# Side-chain swaps in a minibinder against a bacterial response regulator

A loop arginine, long and positively charged, is the most distinctive residue of the site considered here. The target is a bacterial response regulator, possibly a single domain of it, and the binder has 91 residues. All structures and outcomes are computational predictions, not measurements.

Target: MRVFIVEDSEVVRERLITMLSEIKGVEIVGEAENTVEAIKAIREQRPIVVILDLRLTAGNGIEVLKGLRQEQIPAMVIVLTNYPYPQYRKRCMDLGADYFFDKSTGFEKVSQVLKQLIRNS

Starting binder: HSGLSRRERALAIAIQDFISYLRYRYPDAVRGMSDEQLRRILEELLEEENPSASELEGIQRYLFDPEMASEEAARRARRIVERVLERVRAQ

Here is the predicted structure of the unmutated complex.
Amino acid sequence: MRVFIVEDSEVVRERLITMLSEIKGVEIVGEAENTVEAIKAIREQRPIVVILDLRLTAGNGIEVLKGLRQEQIPAMVIVLTNYPYPQYRKRCMDLGADYFFDKSTGFEKVSQVLKQLIRNS
Amino acid sequence: HSGLSRRERALAIAIQDFISYLRYRYPDAVRGMSDEQLRRILEELLEEENPSASELEGIQRYLFDPEMASEEAARRARRIVERVLERVRAQ
Repeated sequence: MRVFIVEDSEVVRERLITMLSEIKGVEIVGEAENTVEAIKAIREQRPIVVILDLRLTAGNGIEVLKGLRQEQIPAMVIVLTNYPYPQYRKRCMDLGADYFFDKSTGFEKVSQVLKQLIRNS
Repeated sequence: HSGLSRRERALAIAIQDFISYLRYRYPDAVRGMSDEQLRRILEELLEEENPSASELEGIQRYLFDPEMASEEAARRARRIVERVLERVRAQ
């Protein structure tokens, strides 16, 4: 399971890396801190799963999601955000996100999704 | 601070969203500006514009995704962006 991380917080990014490294069958293929860097790297690395923060230092995760879908990149998108407002959730899901989680409770949920995907593959 | 009004919270969020939007959409124009410099310009402009909490929330929807915003919110957000860029050029 090849995973890419889009997250500008070093603390959050390190927590994600630690959690993912404990899941057998997960490979972290790259990381990005902004929209432009993320789209470029995802195109090159062709991950199976993208973990995506909505709020970035330059731009936001909605632009990454739009870019991936406009280019028809088939990666599964798991949104993980501190801003789990219903209207943002609905918009992300309408744009083709597969999951939408609040960071406050969402790390375990990301782990559960990845384990399930590995089990079913 | 712990008692921030709805408007005060919406204003703080809107300022952060404007800075992120400006750095993404106009990176060359704002390259020499710190976050603190941009925040001060935005605070002054938003004081002059004096949007309500509801209007700030509409602007936030525009900055998140232009397709979620009303035309009024979009016009107001774009006007604020233009005014920021004018102030930055005058630096």

That arginine, Arg55, lies in the target loop running from Leu54 to Asn60. Each mutant carries one binder swap and is compared with the running best, initially the starting design, which has no reliable docked position.

## 1. R61L

Leucine replaces Arg61 in binder helix 4, whose contacts cannot be assigned. Predicted binding is essentially unchanged. The mutant also lacks a dependable pose and is not kept.

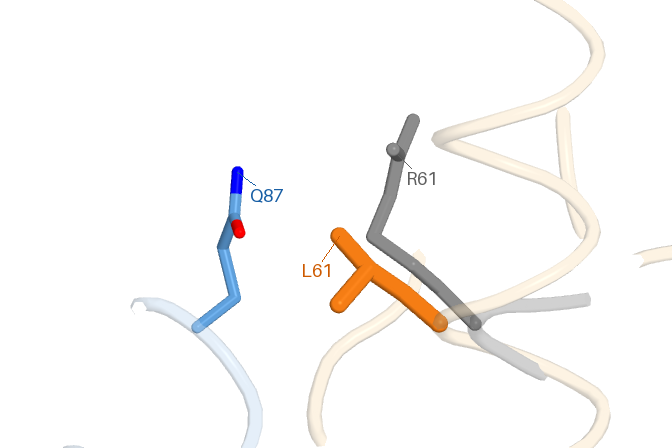
R61L near target Gln87, with the old side chain in gray, the new one in orange and the target in blue. Dashes in these pictures mark polar contacts in a single prediction; the description keeps to bonds found in a majority of the models.

## 2. S54E

Binder Ser54, also in helix 4 and without known partners, becomes glutamate. The calculation favors neither version. Placement stays uncertain despite the added charge, and serine remains.

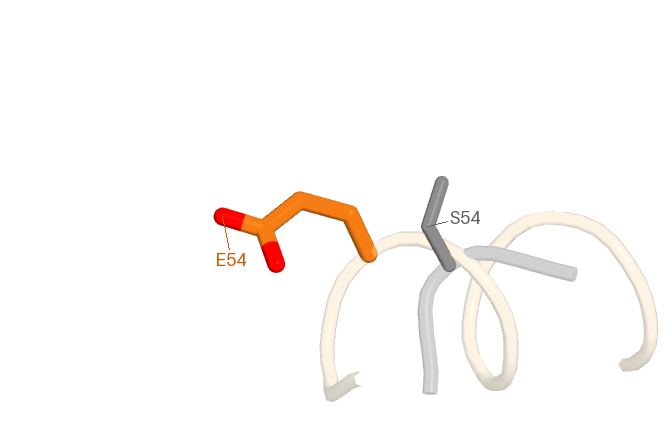
S54E, with no target residue close enough to draw.

## 3. S20Q

Glutamine replaces Ser20 in binder helix 1, again with no established contacts. The mutant is predicted to bind worse and is dropped. Neither design docks convincingly, so the cause is unclear.

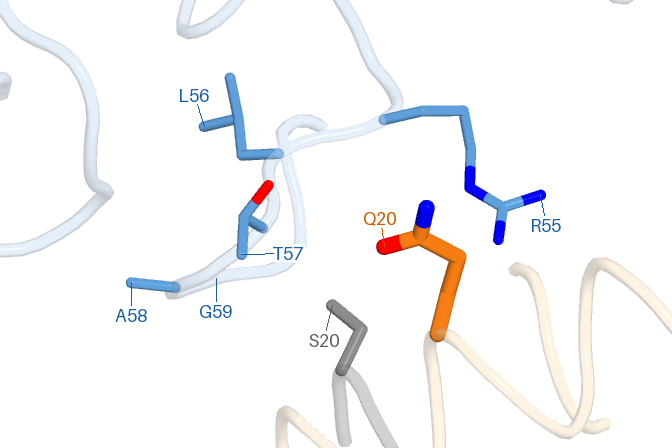
S20Q beside the target loop from Arg55 to Gly59.

## 4. F64W

Binder Phe64, in helix 4 and so far without assignable contacts, becomes tryptophan. The swap is predicted to strengthen binding and becomes the running best. A credible pose appears, with Trp64 against target Leu54, Tyr83 and Tyr88 and a backbone hydrogen bond to Asn60. The larger ring may help anchor the binder on this hydrophobic patch.

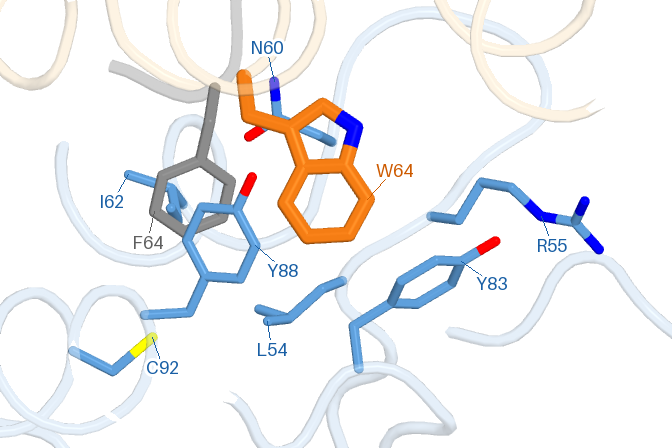
F64W among target Leu54, Asn60, Ile62, Tyr83 and Tyr88.

## 5. R61L

Binder Arg61, now resting against target Tyr88, is again changed to leucine. Predicted binding is weaker, and arginine stays. Leucine still meets Tyr88, but binder Arg23 loses target Ala58. This position may prefer a polar tip, or the binder may have shifted.

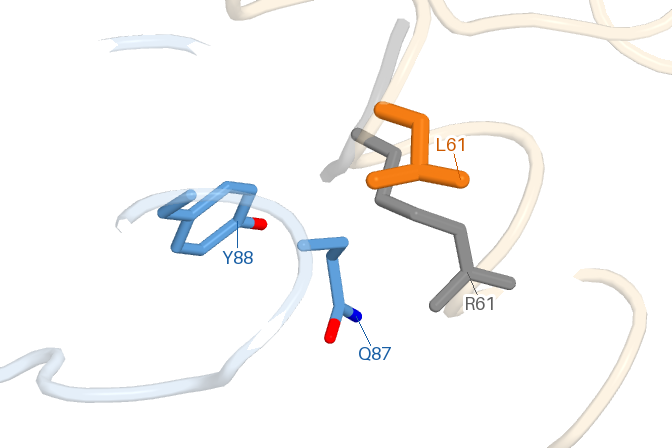
R61L beside target Gln87 and Tyr88.

## 6. R23K

Arg23 in binder helix 1, which contacts target Ala58, becomes lysine. The calculation favors the mutant, making it the running best. Lysine keeps the charge and the Ala58 contact, while binder Arg61 gains a hydrogen bond to target Gln87. The slimmer side chain may let the binder settle better, though the local contacts do not explain the gain.

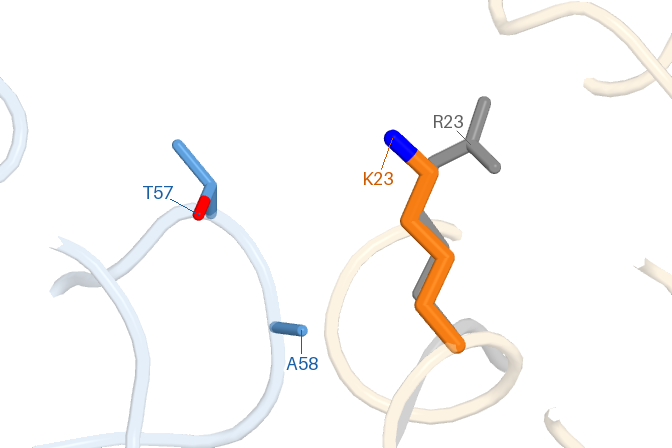
R23K beside target Thr57 and Ala58.

## 7. W64F

Binder Trp64 returns to phenylalanine. In the running best, it touches target Leu54, Arg55, Asn60, Ile62, Tyr83 and Tyr88. The reversal is predicted to weaken binding and is discarded. Phe64 keeps Leu54, Asn60 and Ile62 but misses Arg55 and both tyrosines, and binder Arg61 loses its bond to Gln87. New contacts elsewhere, including binder Leu63's backbone bond to target Asn60, apparently do not compensate.

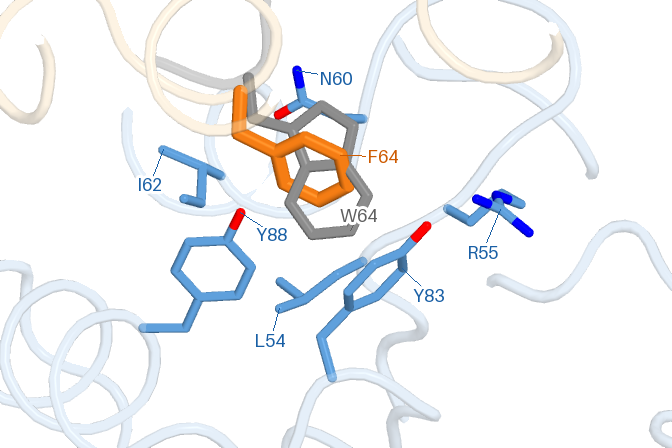
W64F among target Leu54, Arg55, Asn60, Ile62, Tyr83 and Tyr88.

## 8. W64M

Methionine replaces the same binder tryptophan, which spans the target from Leu54 and Arg55 to the two tyrosines. This mutant is predicted to bind far better and becomes the running best.

Met64 leaves the tyrosines but retains Leu54, Arg55, Ile62 and Asn60, including the backbone bond. Binder Asp17 now packs against target Arg55, Leu63 bonds through its backbone to Asn60, and Glu67 meets Arg91, while binder Gln60 and Arg61 release target Tyr88. A flexible hydrophobic chain probably fits the loop better than either ring, reaching Arg55 where phenylalanine does not.

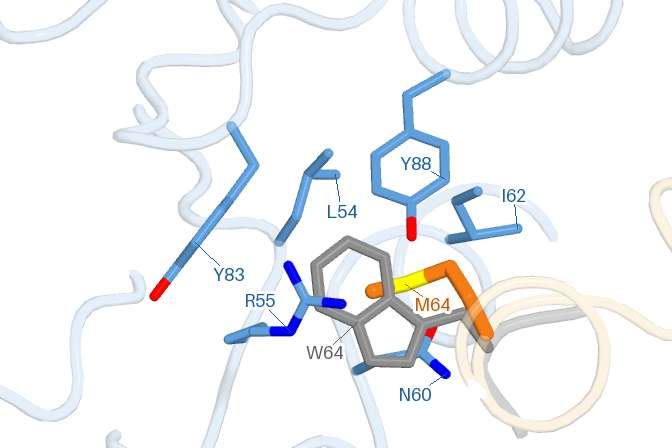
W64M among target Leu54, Arg55, Asn60, Ile62, Tyr83 and Tyr88.

## 9. Y24M

Tyr24 in binder helix 1 lies against target Thr35, Val36, Gly59 and Glu63, and is changed to methionine. The calculation strongly disfavors the swap, so tyrosine stays. Met24 keeps the other partners but loses Glu63, and binder Met64 picks up target Tyr88. Tyrosine's broad ring and polar hydroxyl plausibly suit this partly greasy, partly charged surface.

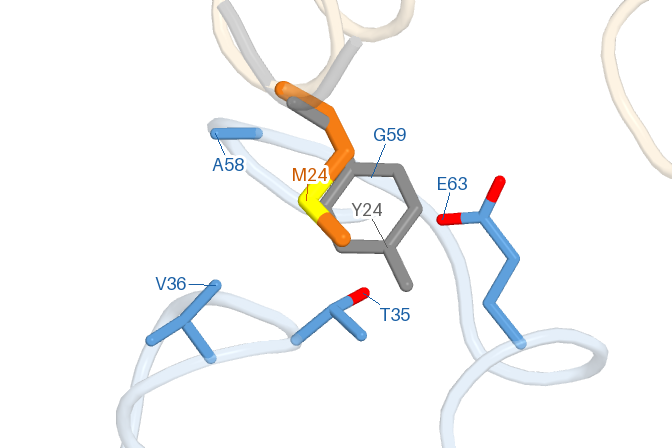
Y24M near target Thr35, Val36, Gly59 and Glu63.

## 10. R61Q

Binder Arg61, hydrogen-bonded to target Gln87, becomes glutamine. Predicted binding hardly moves, and the running best stands. Gln61 only grazes Gln87 and Tyr88, while binder Met64 gains Tyr88. The hydrogen bond seems dispensable, and the contrast with leucine hints that polarity matters more than charge here.

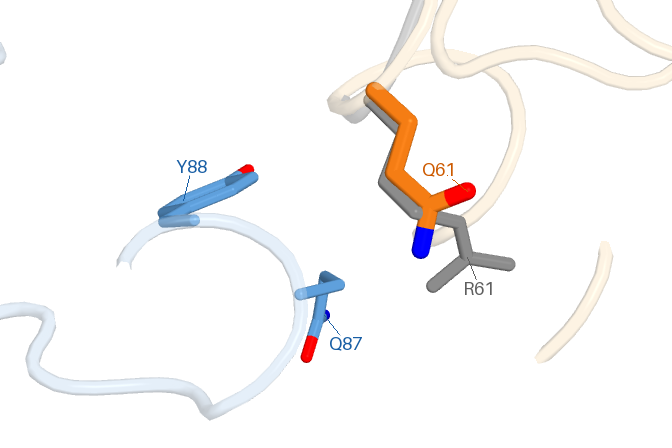
R61Q beside target Gln87 and Tyr88.

## 11. M64T

Threonine replaces binder Met64, which nestles among target Leu54, Arg55, Asn60 and Ile62. Predicted binding is much weaker, and methionine is retained. The mutant has no trustworthy pose. Short, polar and branched near the backbone, threonine probably cannot fill the space and may also unsettle the helix.

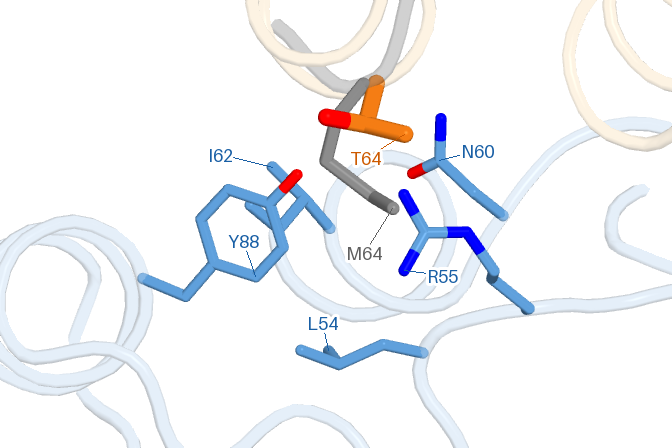
M64T laid onto the earlier design's pose, near target Leu54, Arg55, Asn60 and Ile62.

## 12. D65N

Asp65, in the binder loop after helix 4, touches target Ile62 and forms salt bridges with Lys66 and Arg91. Changing it to asparagine is predicted to weaken binding sharply, and the swap is dropped. Docking becomes uncertain. Because the two side chains are nearly the same shape, the lost negative charge is the likely cause.

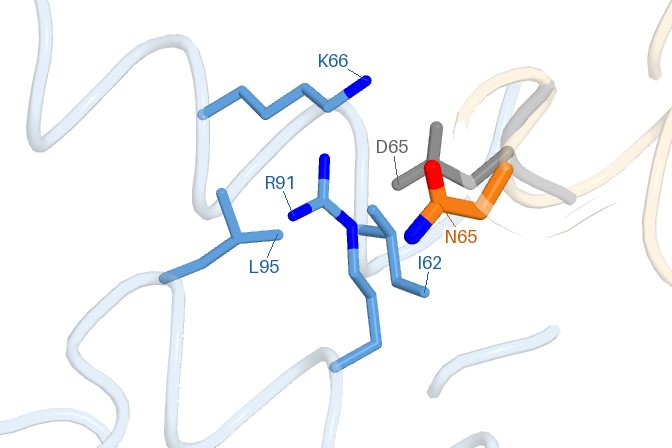
D65N laid onto the earlier design's pose, near target Ile62, Lys66 and Arg91.

## 13. D17Q

Asp17 in binder helix 1, packed against and salt-bridged to target Arg55, becomes glutamine. The mutant is predicted to bind far worse and is set aside. Gln17 leaves Arg55 and merely brushes Tyr88. Binder Met64 trades Arg55 for Tyr88, and Ser20 loses its bond to the target's Thr57 backbone. Aspartate may hold Arg55 in a position that supports these neighboring contacts.

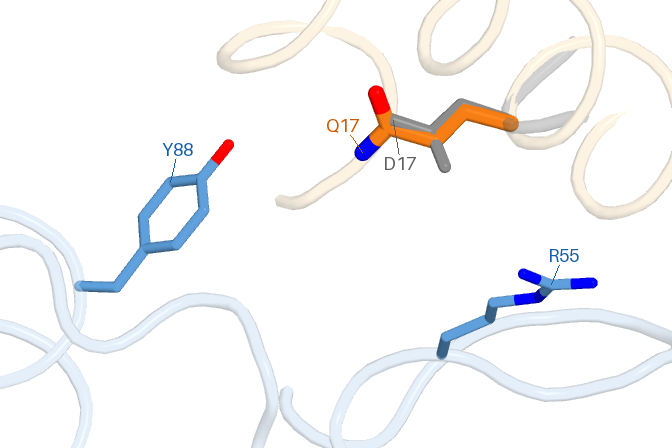
D17Q near target Arg55 and Tyr88.

## 14. S20W

Tryptophan replaces binder Ser20, which hydrogen-bonds to the backbone of target Leu56 and Thr57, touches Ala58 and makes a backbone-to-backbone bond with Gly59. The swap is heavily disfavored by the calculation, and serine stays.

Trp20 keeps a bond to Leu56 but otherwise lies against Arg55 and Asn60. Binder Asp17, Lys23 and Tyr24 lose their packing with target Arg55, Ala58 and Thr35, respectively, although Tyr24 gains Asn60 and a hydrogen bond to Glu63. The bulky ring appears to displace helix 1 from its seat.

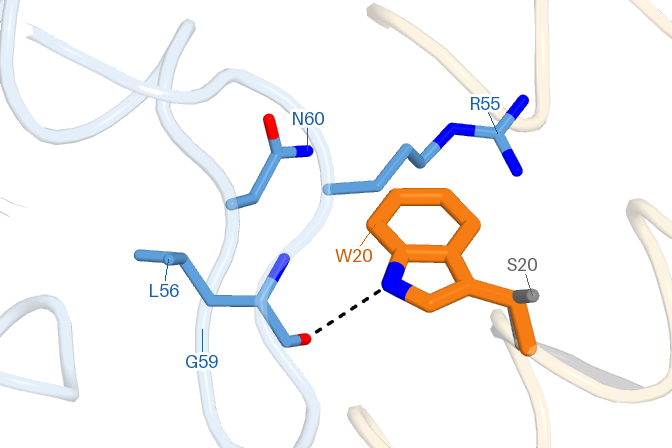
S20W near target Arg55, Leu56, Gly59 and Asn60, with the old binder laid onto the new pose.

## 15. D17E

Binder Asp17, the partner of target Arg55, is lengthened to glutamate. Predicted binding is far weaker, so aspartate remains. The salt bridge survives, but neither Glu17 nor binder Met64 packs against Arg55, and Met64 again meets Tyr88. Charge alone seems insufficient: like glutamine, glutamate has an extra methylene that probably spoils the close fit.

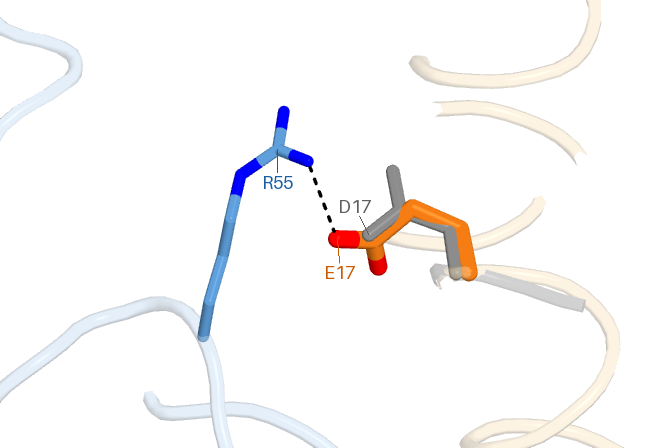
D17E beside target Arg55.

## 16. S20Y

Binder Ser20, tucked against the target loop from Leu56 to Gly59, becomes tyrosine. The calculation strongly disfavors this mutant, and it is not kept. No reliable pose emerges. Together with glutamine and tryptophan, this suggests that the loop leaves room only for a small side chain.

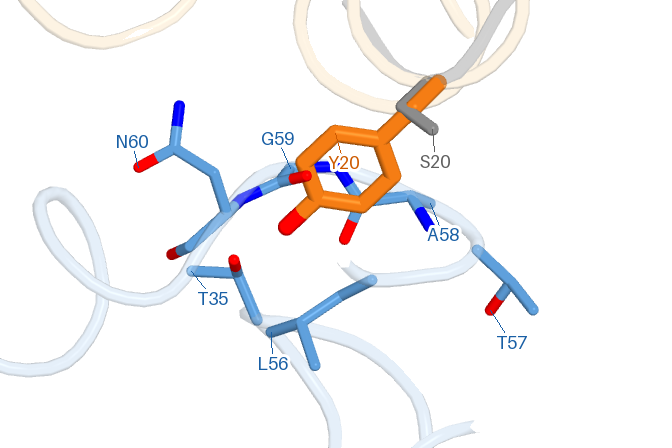
S20Y laid onto the earlier design's pose, near target Thr35 and the loop from Leu56 to Asn60.

## What the target wants

The overall best is mutant 8, which differs from the start by R23K and F64M. It has a confidently modelled interface and is predicted to bind far better than the starting design.

Final binder: HSGLSRRERALAIAIQDFISYLKYRYPDAVRGMSDEQLRRILEELLEEENPSASELEGIQRYLMDPEMASEEAARRARRIVERVLERVRAQ

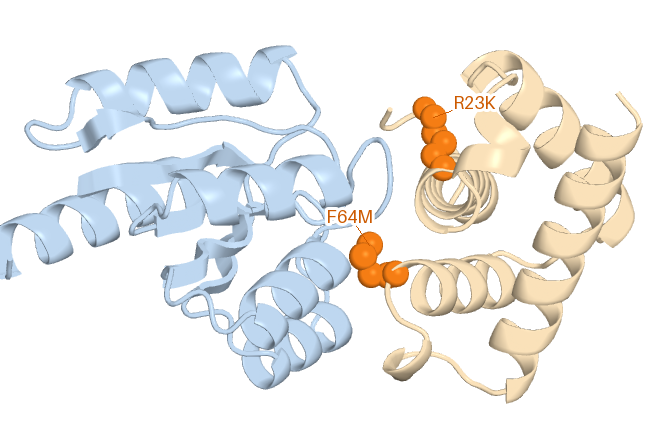
The final complex, with the target in pale blue, the binder in pale orange and the side chains that differ from the start as orange spheres.

On binder helix 1, the predictions favor a short acid at position 17 against target Arg55, and a small hydrogen-bonding serine at 20 against the loop backbone. Lysine is preferred to arginine at 23, beside target Ala58, and tyrosine to methionine at 24, reaching from Thr35 to Glu63.

Around helix 4, they favor flexible, hydrophobic methionine at 64 against target Leu54, Arg55 and Ile62, and a negative charge at 65 facing Lys66 and Arg91. Position 61 accepts arginine or glutamine. Binder Ile13, Leu63, Glu67 and Met68 also make contacts but are untested.

The calculations argue against bulk at 20, a longer side chain at 17, a neutral one at 65, leucine at 61, and rings or threonine in place of Met64. Extra contact with target Tyr88 is a poor guide, since it appears in several disfavored mutants, whereas close packing around Arg55 accompanies the strongest predicted binding.